User: Here are the two sequences.
Target, a HIT domain-containing protein: MKRLWAPWRGEYIRAASARCRAGEKQCLFCALRRSRDDETDLVLCRDELAFAVLNRFPYNNGHLMVAPNRHVAAYDRLRPAETAAIDALVQRAIRALRRDARPHGFNVGMNLGRVAGAGEDTHLHVHVVPRWNGDTNFMPALAGTKVMSEHLQETRRRLRPLMLEKTERRRPALPLKKEGLKGTGLKER
Starting binder, a 65-residue minibinder: QDPEVRVFTVDTREEAVAVIRKYDPDFDPELSFQFPNAGGLPVKMFEKDGKWKVILLGPSSAFRQ

Modelled complex:
Amino acid sequence: MKRLWAPWRGEYIRAASARCRAGEKQCLFCALRRSRDDETDLVLCRDELAFAVLNRFPYNNGHLMVAPNRHVAAYDRLRPAETAAIDALVQRAIRALRRDARPHGFNVGMNLGRVAGAGEDTHLHVHVVPRWNGDTNFMPALAGTKVMSEHLQETRRRLRPLMLEKTERRRPALPLKKEGLKGTGLKER
Amino acid sequence: QDPEVRVFTVDTREEAVAVIRKYDPDFDPELSFQFPNAGGLPVKMFEKDGKWKVILLGPSSAFRQ
Repeated sequence: MKRLWAPWRGEYIRAASARCRAGEKQCLFCALRRSRDDETDLVLCRDELAFAVLNRFPYNNGHLMVAPNRHVAAYDRLRPAETAAIDALVQRAIRALRRDARPHGFNVGMNLGRVAGAGEDTHLHVHVVPRWNGDTNFMPALAGTKVMSEHLQETRRRLRPLMLEKTERRRPALPLKKEGLKGTGLKER
Repeated sequence: QDPEVRVFTVDTREEAVAVIRKYDPDFDPELSFQFPNAGGLPVKMFEKDGKWKVILLGPSSAFRQ
């Protein structure tokens, strides 16, 4: 039984595969990592080993993804530093989403492999989905807009500075993070 | 390509399920939120003002069937 298959998802996958020429491999996350137009491509921020991007087809407002910069499919093949960078960026995303929209909770996780429902199964990505009580029963803002791309751009505009903020308080027993990371300015100006 | 929102208003819950099943034949309305990308496009289904609303989000090509 294939509860995870839908006809239009197959058509979407075929369209993406049709862009892959013989001898060429196309990866959505690699293309997003290399984007020269982060605003159009909805990239929120870039760290040394990982980056965050809004999902163009969100389940809820603010649905984003965190991916390693390296093209890697297997979660057990991540390097320890990459795992730490992904976790750190997921934590920053949760804090940013809380400040932006005060969700009641989150779903955080991965679909590993196509059989688990991954639309892009060659490049790992962690979904972060904000949740509100009763959110299966609403989202009229999405229902009423013909300009979904503008909605996503506005969401990026609000979230990006929150993703880029430096930590304002020292934490007791601050872990192994280097102090230079906090003092290093962003290069994106 | 570009994300597109489709909204349907129908009279009954069964009609709402039928709308969704045109696009996701395995849709089960008795399941809670499934983790994203579990085989379907984002969908919401709910009752308002005596009618049922369905909101689907997907690429334009998904809706040209």
Where does the binder sit on the target?

Model: Mostly on a patch where target strands carrying N107, V108, G109, H127 and V129 meet two loops, one around F57 to N60 and one around D135 to M139. The binder's loop residues F33, F35 and P36 cover the strands and Y59, while K44 and F46 on its second strand face the 135 to 139 loop. Every structure and every binding outcome discussed here is a computer prediction, not a laboratory measurement.

User: The first candidate carries G39I, P42L and L57Y. Is it predicted to improve on the parent, the starting design?

Model: No, the prediction is a step backward, so the parent stays. In the parent, P42 on strand 2 touches target F57, P58 and Y59, L57 on strand 3 touches F57, P58 and M148, and G39 in a loop uses its backbone to hydrogen-bond R9. The model gives no trustworthy placement for the variant, so its new contacts can't be read. Bulkier side chains at 39 and 57 may fit poorly, but the three substitutions can't be separated.

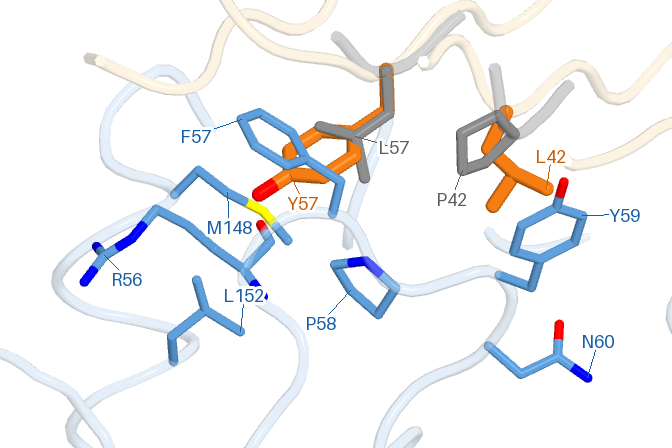
L57Y and P42L laid onto the parent's pose near target F57, P58, Y59 and M148, with old side chains gray, new ones orange and target residues blue. Throughout, dashed lines are the polar contacts of just the one model drawn; only those that persist from model to model count as bonds in the text.

User: Next, P3L, P36Y and K44M together. Affinity-enhancing, affinity-reducing or neutral?

Model: Neutral, by prediction; the parent is kept. Loop residue P3 rests on target R56, F57 and M148. P36 sits against Y59, H63, H127 and V129, and its backbone hydrogen-bonds N111. K44's side chain hydrogen-bonds N60 and the backbone of D135. Methionine can't replace lysine's hydrogen bonds, so a loss there may be offset elsewhere, but with no reliable pose that remains a guess.

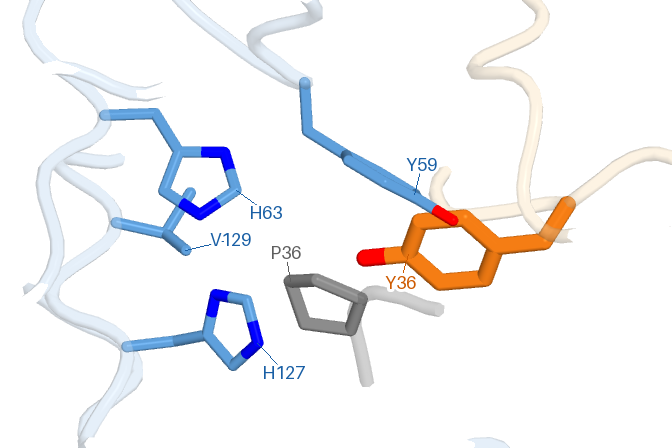
P36Y laid onto the parent's pose, with target Y59, H63, H127 and V129.

User: Now P36V alone. Is this candidate worse at binding than the parent?

Model: Yes, it is predicted to be worse, and the parent stands. P36 is the loop residue beside target H63 and H127. Valine is also greasy and of similar size, so hydrophobic character alone doesn't seem to be enough. Proline's rigidity may help, though only tentatively, since the candidate with P36Y tied. The variant's own contacts are too uncertain to use.

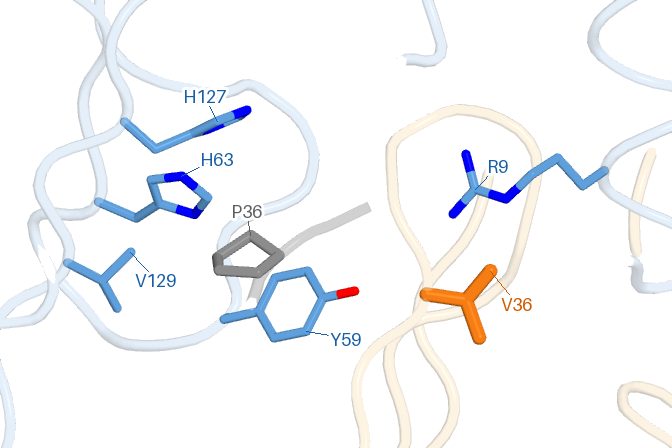
P36V laid onto the parent's pose, with target Y59, H63, H127 and V129 among the residues drawn.

User: Is G58I bad news for binding?

Model: Yes, it's bad news in the prediction, and the parent is unchanged. G58 lies in the loop after strand 3 and makes only slight contact with target F57. Isoleucine is far larger than glycine, so crowding is a plausible cause, but no dependable pose is available to confirm it.

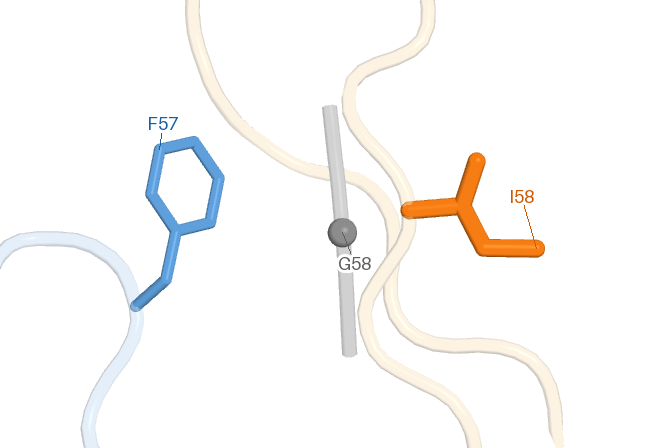
G58I laid onto the parent's pose beside target F57.

User: True or false: the candidate with V7T, Y23K and M45H would outperform the parent.

Model: False; it is predicted to underperform, so the parent remains. V7 on strand 1 touches target A143, Y23 on the helix lies against W8, and M45 on strand 2 only brushes T136 and N137. All three substitutions bring in more polar side chains, which may weaken greasy or aromatic contacts. Which one matters can't be told, and the modelled pose isn't reliable.

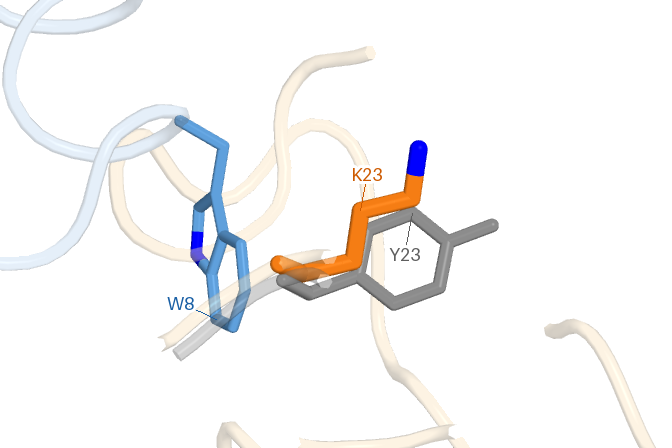
Y23K laid onto the parent's pose beside target W8.

User: What about D26M, G39K and P42A? Is that set predicted to be an improvement?

Model: Yes, a large one, and this candidate becomes the new parent. The binder shifts on the target. Loop residue 26 moves from grazing K2, R3 and L4 to grazing R114 and V115. K39 has no lasting contact, and G39's backbone hydrogen bond to R9 is gone. A42 keeps Y59 but gives up F57 and P58.

Elsewhere, F33 and F35 both gain V129, while F33 loses R131 and F35 loses M110. A38 gains a backbone-to-backbone hydrogen bond with G117, and P3 lets go of R56. The smaller side chain at 42 may help the binder resettle, but the three substitutions came together and none can be given the credit.

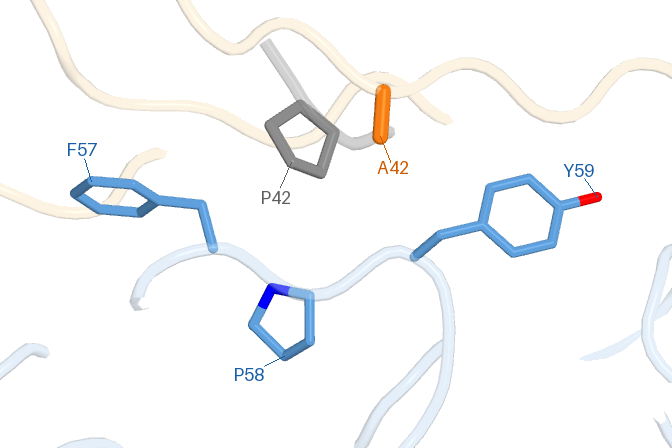
P42A with target F57, P58 and Y59.

User: Against this new parent, how would you classify F35A?

Model: Affinity-reducing, with a large predicted drop; the parent holds. F35, in the loop before strand 2, touches target N107, V108, G109, H127 and V129. Alanine is much smaller and has no ring, so it probably leaves much of that surface uncovered. The variant's pose is not one to trust.

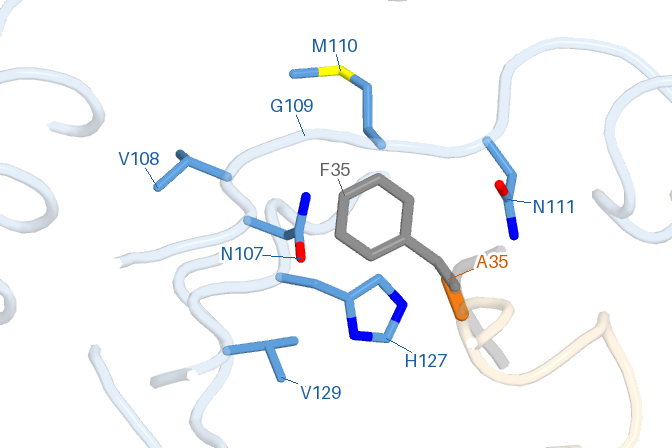
F35A laid onto the parent's pose, with target N107, V108, G109, H127 and V129 among the residues drawn.

User: And F35L, which keeps a larger greasy side chain there? Is it worse than the parent?

Model: Yes, far worse by prediction, so nothing carries forward. Leucine is hydrophobic but not aromatic. Since it falls well short against the same five target residues, the flat ring of phenylalanine seems to matter, not just greasiness. The model offers no firm pose for the leucine itself.

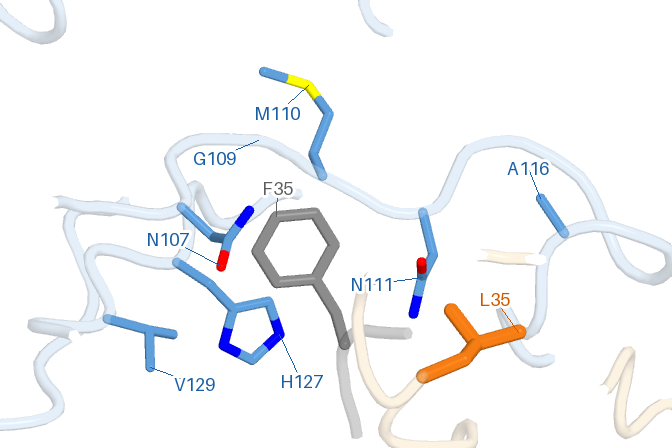
F35L laid onto the parent's pose, with target N107, G109, H127 and V129 among the residues drawn.

User: Would F35K, I55F and L57H together be bad news?

Model: Yes, very bad news in the prediction, and the parent stays. F35 covers the strand patch, I55 on strand 3 touches target M139, and L57 touches F57 and P58. Lysine at 35 would put a flexible charged chain where a ring had been, a likely problem, but the other two substitutions may contribute. The new contacts can't be resolved.

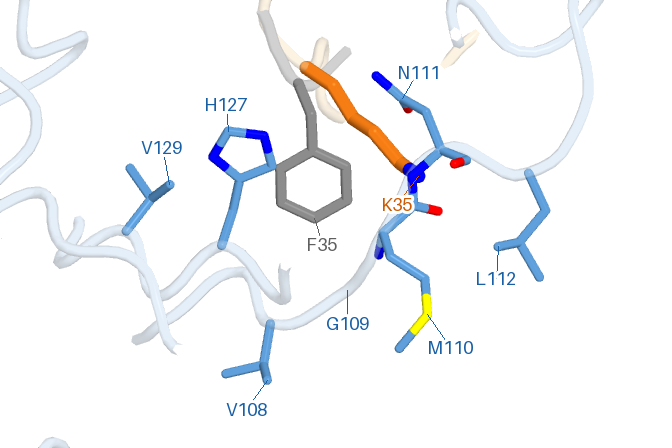
F35K laid onto the parent's pose, with target V108, G109, H127 and V129 among the residues drawn.

User: True or false: V7A, F35L and K44R would together outperform the parent.

Model: False; the candidate is predicted to do far worse, and the parent is kept. F35L alone already gave a large predicted loss, so losing the ring could account for much of this. V7 has no steady contact in this parent. K44's side chain hydrogen-bonds N60 and the backbones of Y59 and D135, and whether arginine could do the same stays open, because the pose is unreliable.

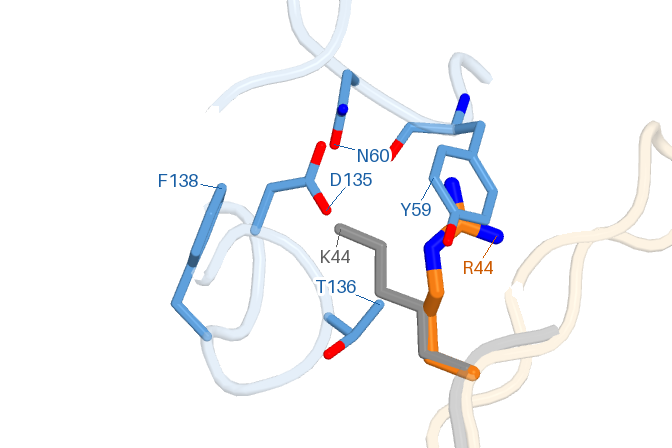
K44R laid onto the parent's pose, with target Y59, N60, D135, T136 and F138.

User: Next come F33L, I55E and L57V. Predicted improvement or not?

Model: No, a large step backward; the parent is unchanged. F33, in the same loop as F35, touches target Y59, N107 and V129. I55 touches M139, and L57 touches F57 and P58. The set removes a ring at 33 and puts a negative charge beside greasy M139, and either could hurt. This candidate can't say which, and its pose is uncertain.

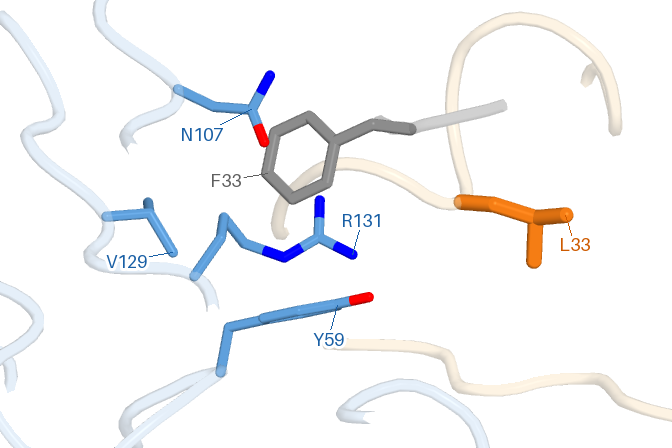
F33L laid onto the parent's pose, with target Y59, N107, V129 and R131.

User: How would you classify F35Q, L57V and G58E as a set?

Model: Affinity-reducing, again by a large predicted margin, so the parent stays. Glutamine is polar and has no ring, which suits the greasy and aromatic contacts around position 35 poorly. L57V trims a side chain resting on F57 and P58, and G58E adds bulk and charge near F57. Their separate shares are unknown, and no solid pose emerges.

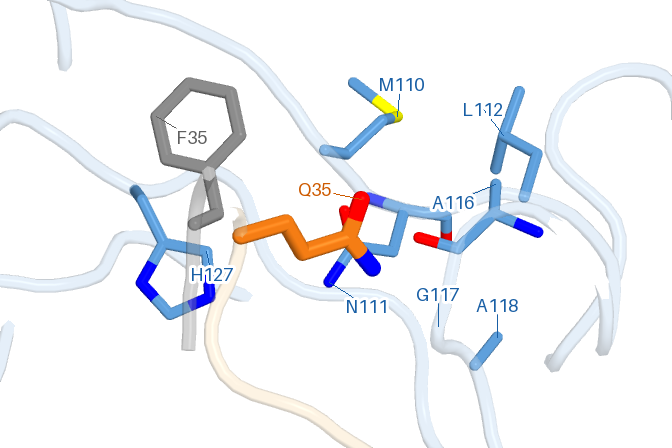
F35Q laid onto the parent's pose, with target M110, N111, G117, A118 and H127 among the residues drawn.

User: Is the F46H candidate worse at binding than the parent?

Model: Yes, far worse in the prediction; the parent holds. F46 on strand 2 touches target T136 and N137, whereas H46 keeps no steady contact. The binder also shifts. V5 loses L142, A38 loses A118 and A42 loses Y59, while M26 gains contact with V115. Histidine is smaller and more polar than phenylalanine, which may be why the anchor slips.

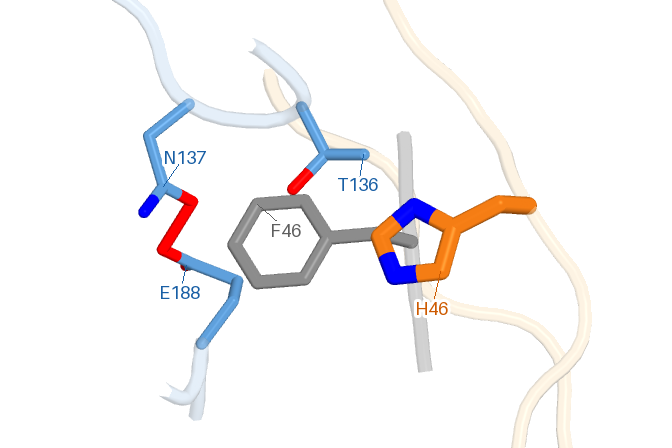
F46H with target T136, N137 and E188.

User: Is the combination V7L, A38S and V43F bad news?

Model: Yes, the predicted loss is large and the parent remains. The contacts don't explain it. L7 picks up target M139, S38 keeps both its backbone hydrogen bond with G117 and its contact with A118, and F43 grazes Y59 just as V43 did. The pose does shift, but nothing here shows which substitution is responsible.

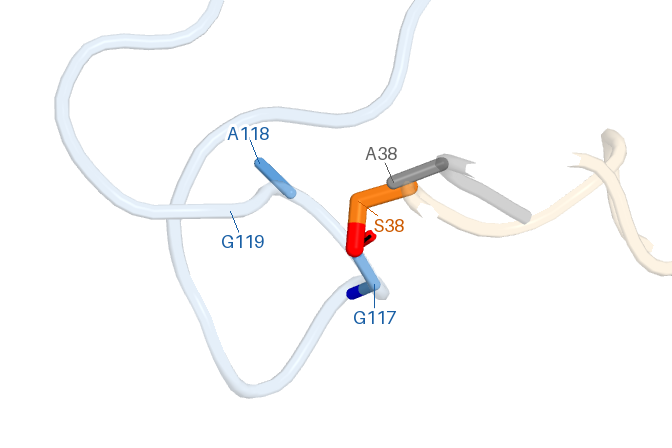
A38S with target G117, A118 and G119.

User: True or false: N37D would outperform the parent.

Model: False; it is predicted to underperform, so the parent stays. Loop residue N37 only grazes target N111 and G117, and D37 grazes G117 and G119 instead. The larger change is next door, as A38 loses its hydrogen bond with G117 and its contact with A118, and A42 loses Y59. The new negative charge may disfavor the old arrangement.

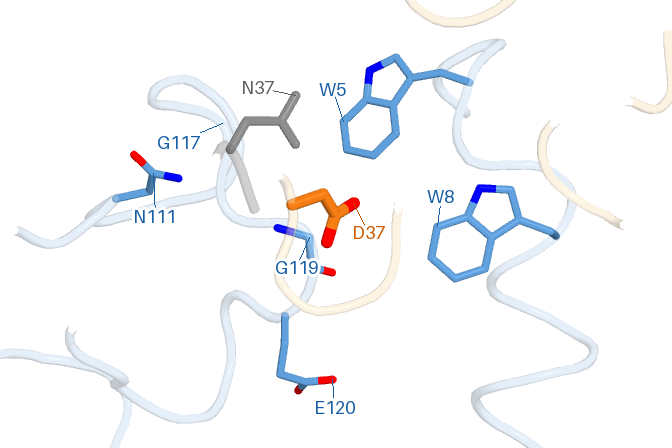
N37D with target N111, G117, G119 and E120 among the residues drawn.

User: Would M26D, A42L and F46Y together be predicted as an improvement?

Model: No, a large step backward, and the parent is kept. M26 grazes target R114 and V115, A42 touches Y59, and F46 touches T136 and N137. Tyrosine keeps the ring at 46 but adds a polar hydroxyl, and leucine at 42 is bulkier than alanine. Either could disturb the fit, as could the aspartate, and without a credible pose they can't be told apart.

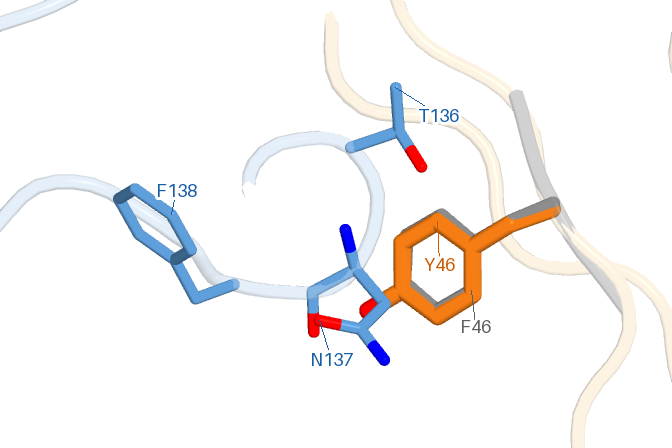
F46Y laid onto the parent's pose, with target T136, N137 and F138.

User: How would you classify L57N on its own?

Model: Affinity-enhancing; it is predicted to be better, and it becomes the new parent. L57 on strand 3 touched target F57 and P58. N57 keeps F57, and its side chain now hydrogen-bonds the backbone of P58. M26 also gains contact with V115. Because this substitution is alone, the gain belongs to it, and asparagine's ability to hydrogen-bond, which leucine lacks, is the likely reason.

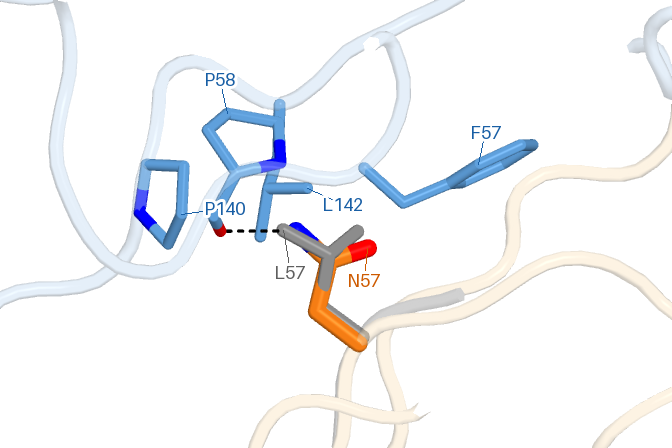
L57N with target F57, P58, P140 and L142.

User: With L57N in place, is F33L alone worse than the parent?

Model: Yes, far worse by prediction, so the parent stays. F33 touches target Y59, N107 and V129. Leucine is greasy but has no aromatic ring, so the ring appears to matter here too. This candidate isolates the substitution, though its pose is too uncertain to show what is lost.

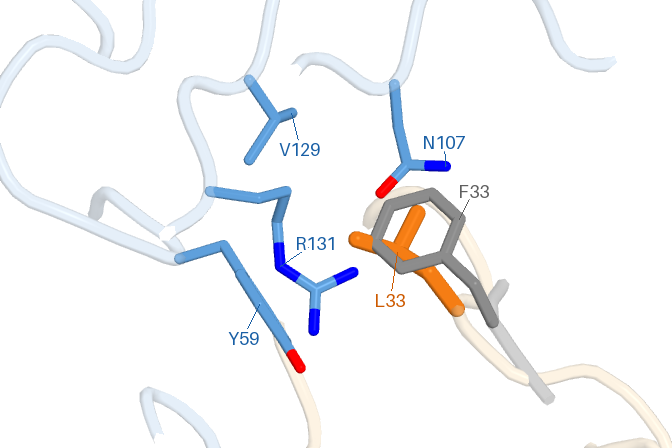
F33L in the L57N parent, with target Y59, N107, V129 and R131.

User: So which design is the best overall?

Model: The L57N candidate. It differs from the starting design by D26M, G39K, P42A and L57N, and it is predicted to bind far better than that start, with a confidently modelled interface.
Final binder: QDPEVRVFTVDTREEAVAVIRKYDPMFDPELSFQFPNAKGLAVKMFEKDGKWKVILNGPSSAFRQ

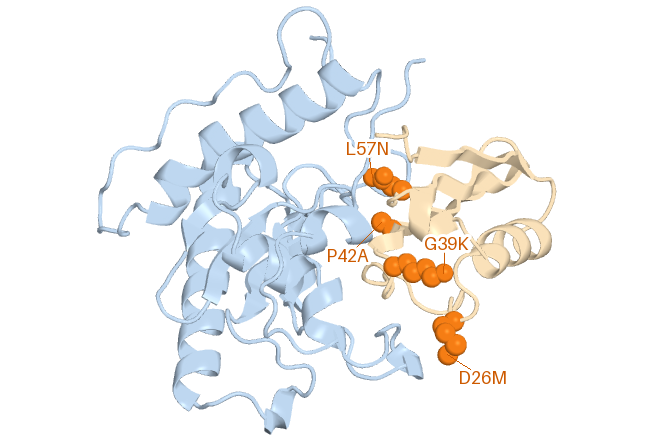
The whole final complex, target pale blue and binder pale orange, with the side chains that differ from the start as orange spheres.

User: What does this target want from a binder, then?

Model: The predictions favor aromatic rings at 33 and 35 above all. F35 covers N107, V108, G109, H127 and V129, and alanine or leucine there brings a large predicted loss; lysine and glutamine fare as badly, though only in sets. F33 covers Y59, N107 and V129, and leucine alone is costly.

Phenylalanine is also favored at 46, against the 135 to 139 loop. Histidine alone is far worse, and tyrosine was only seen within a losing set. At 57, the favored side chain is one that can hydrogen-bond the backbone of P58 while still touching F57. Asparagine does this, while tyrosine, histidine and valine appeared only in losing combinations.

Proline is preferred over valine at 36, though tyrosine was tolerated in a set that tied. Small residues look safest at 42 and 58: isoleucine at 58 hurts by itself, while the evidence at 42 comes only from combinations. Keep 37 neutral, since aspartate is predicted to hurt there.

Lysine at 44 makes several hydrogen bonds in the final model, but its value is unproven, because methionine was part of the tie and arginine was never tested alone. The benefit of M26, K39 and A42 is likewise known only as a package. The main things to avoid are losing the rings at 33 and 35, weakening F46, and adding bulk at 58.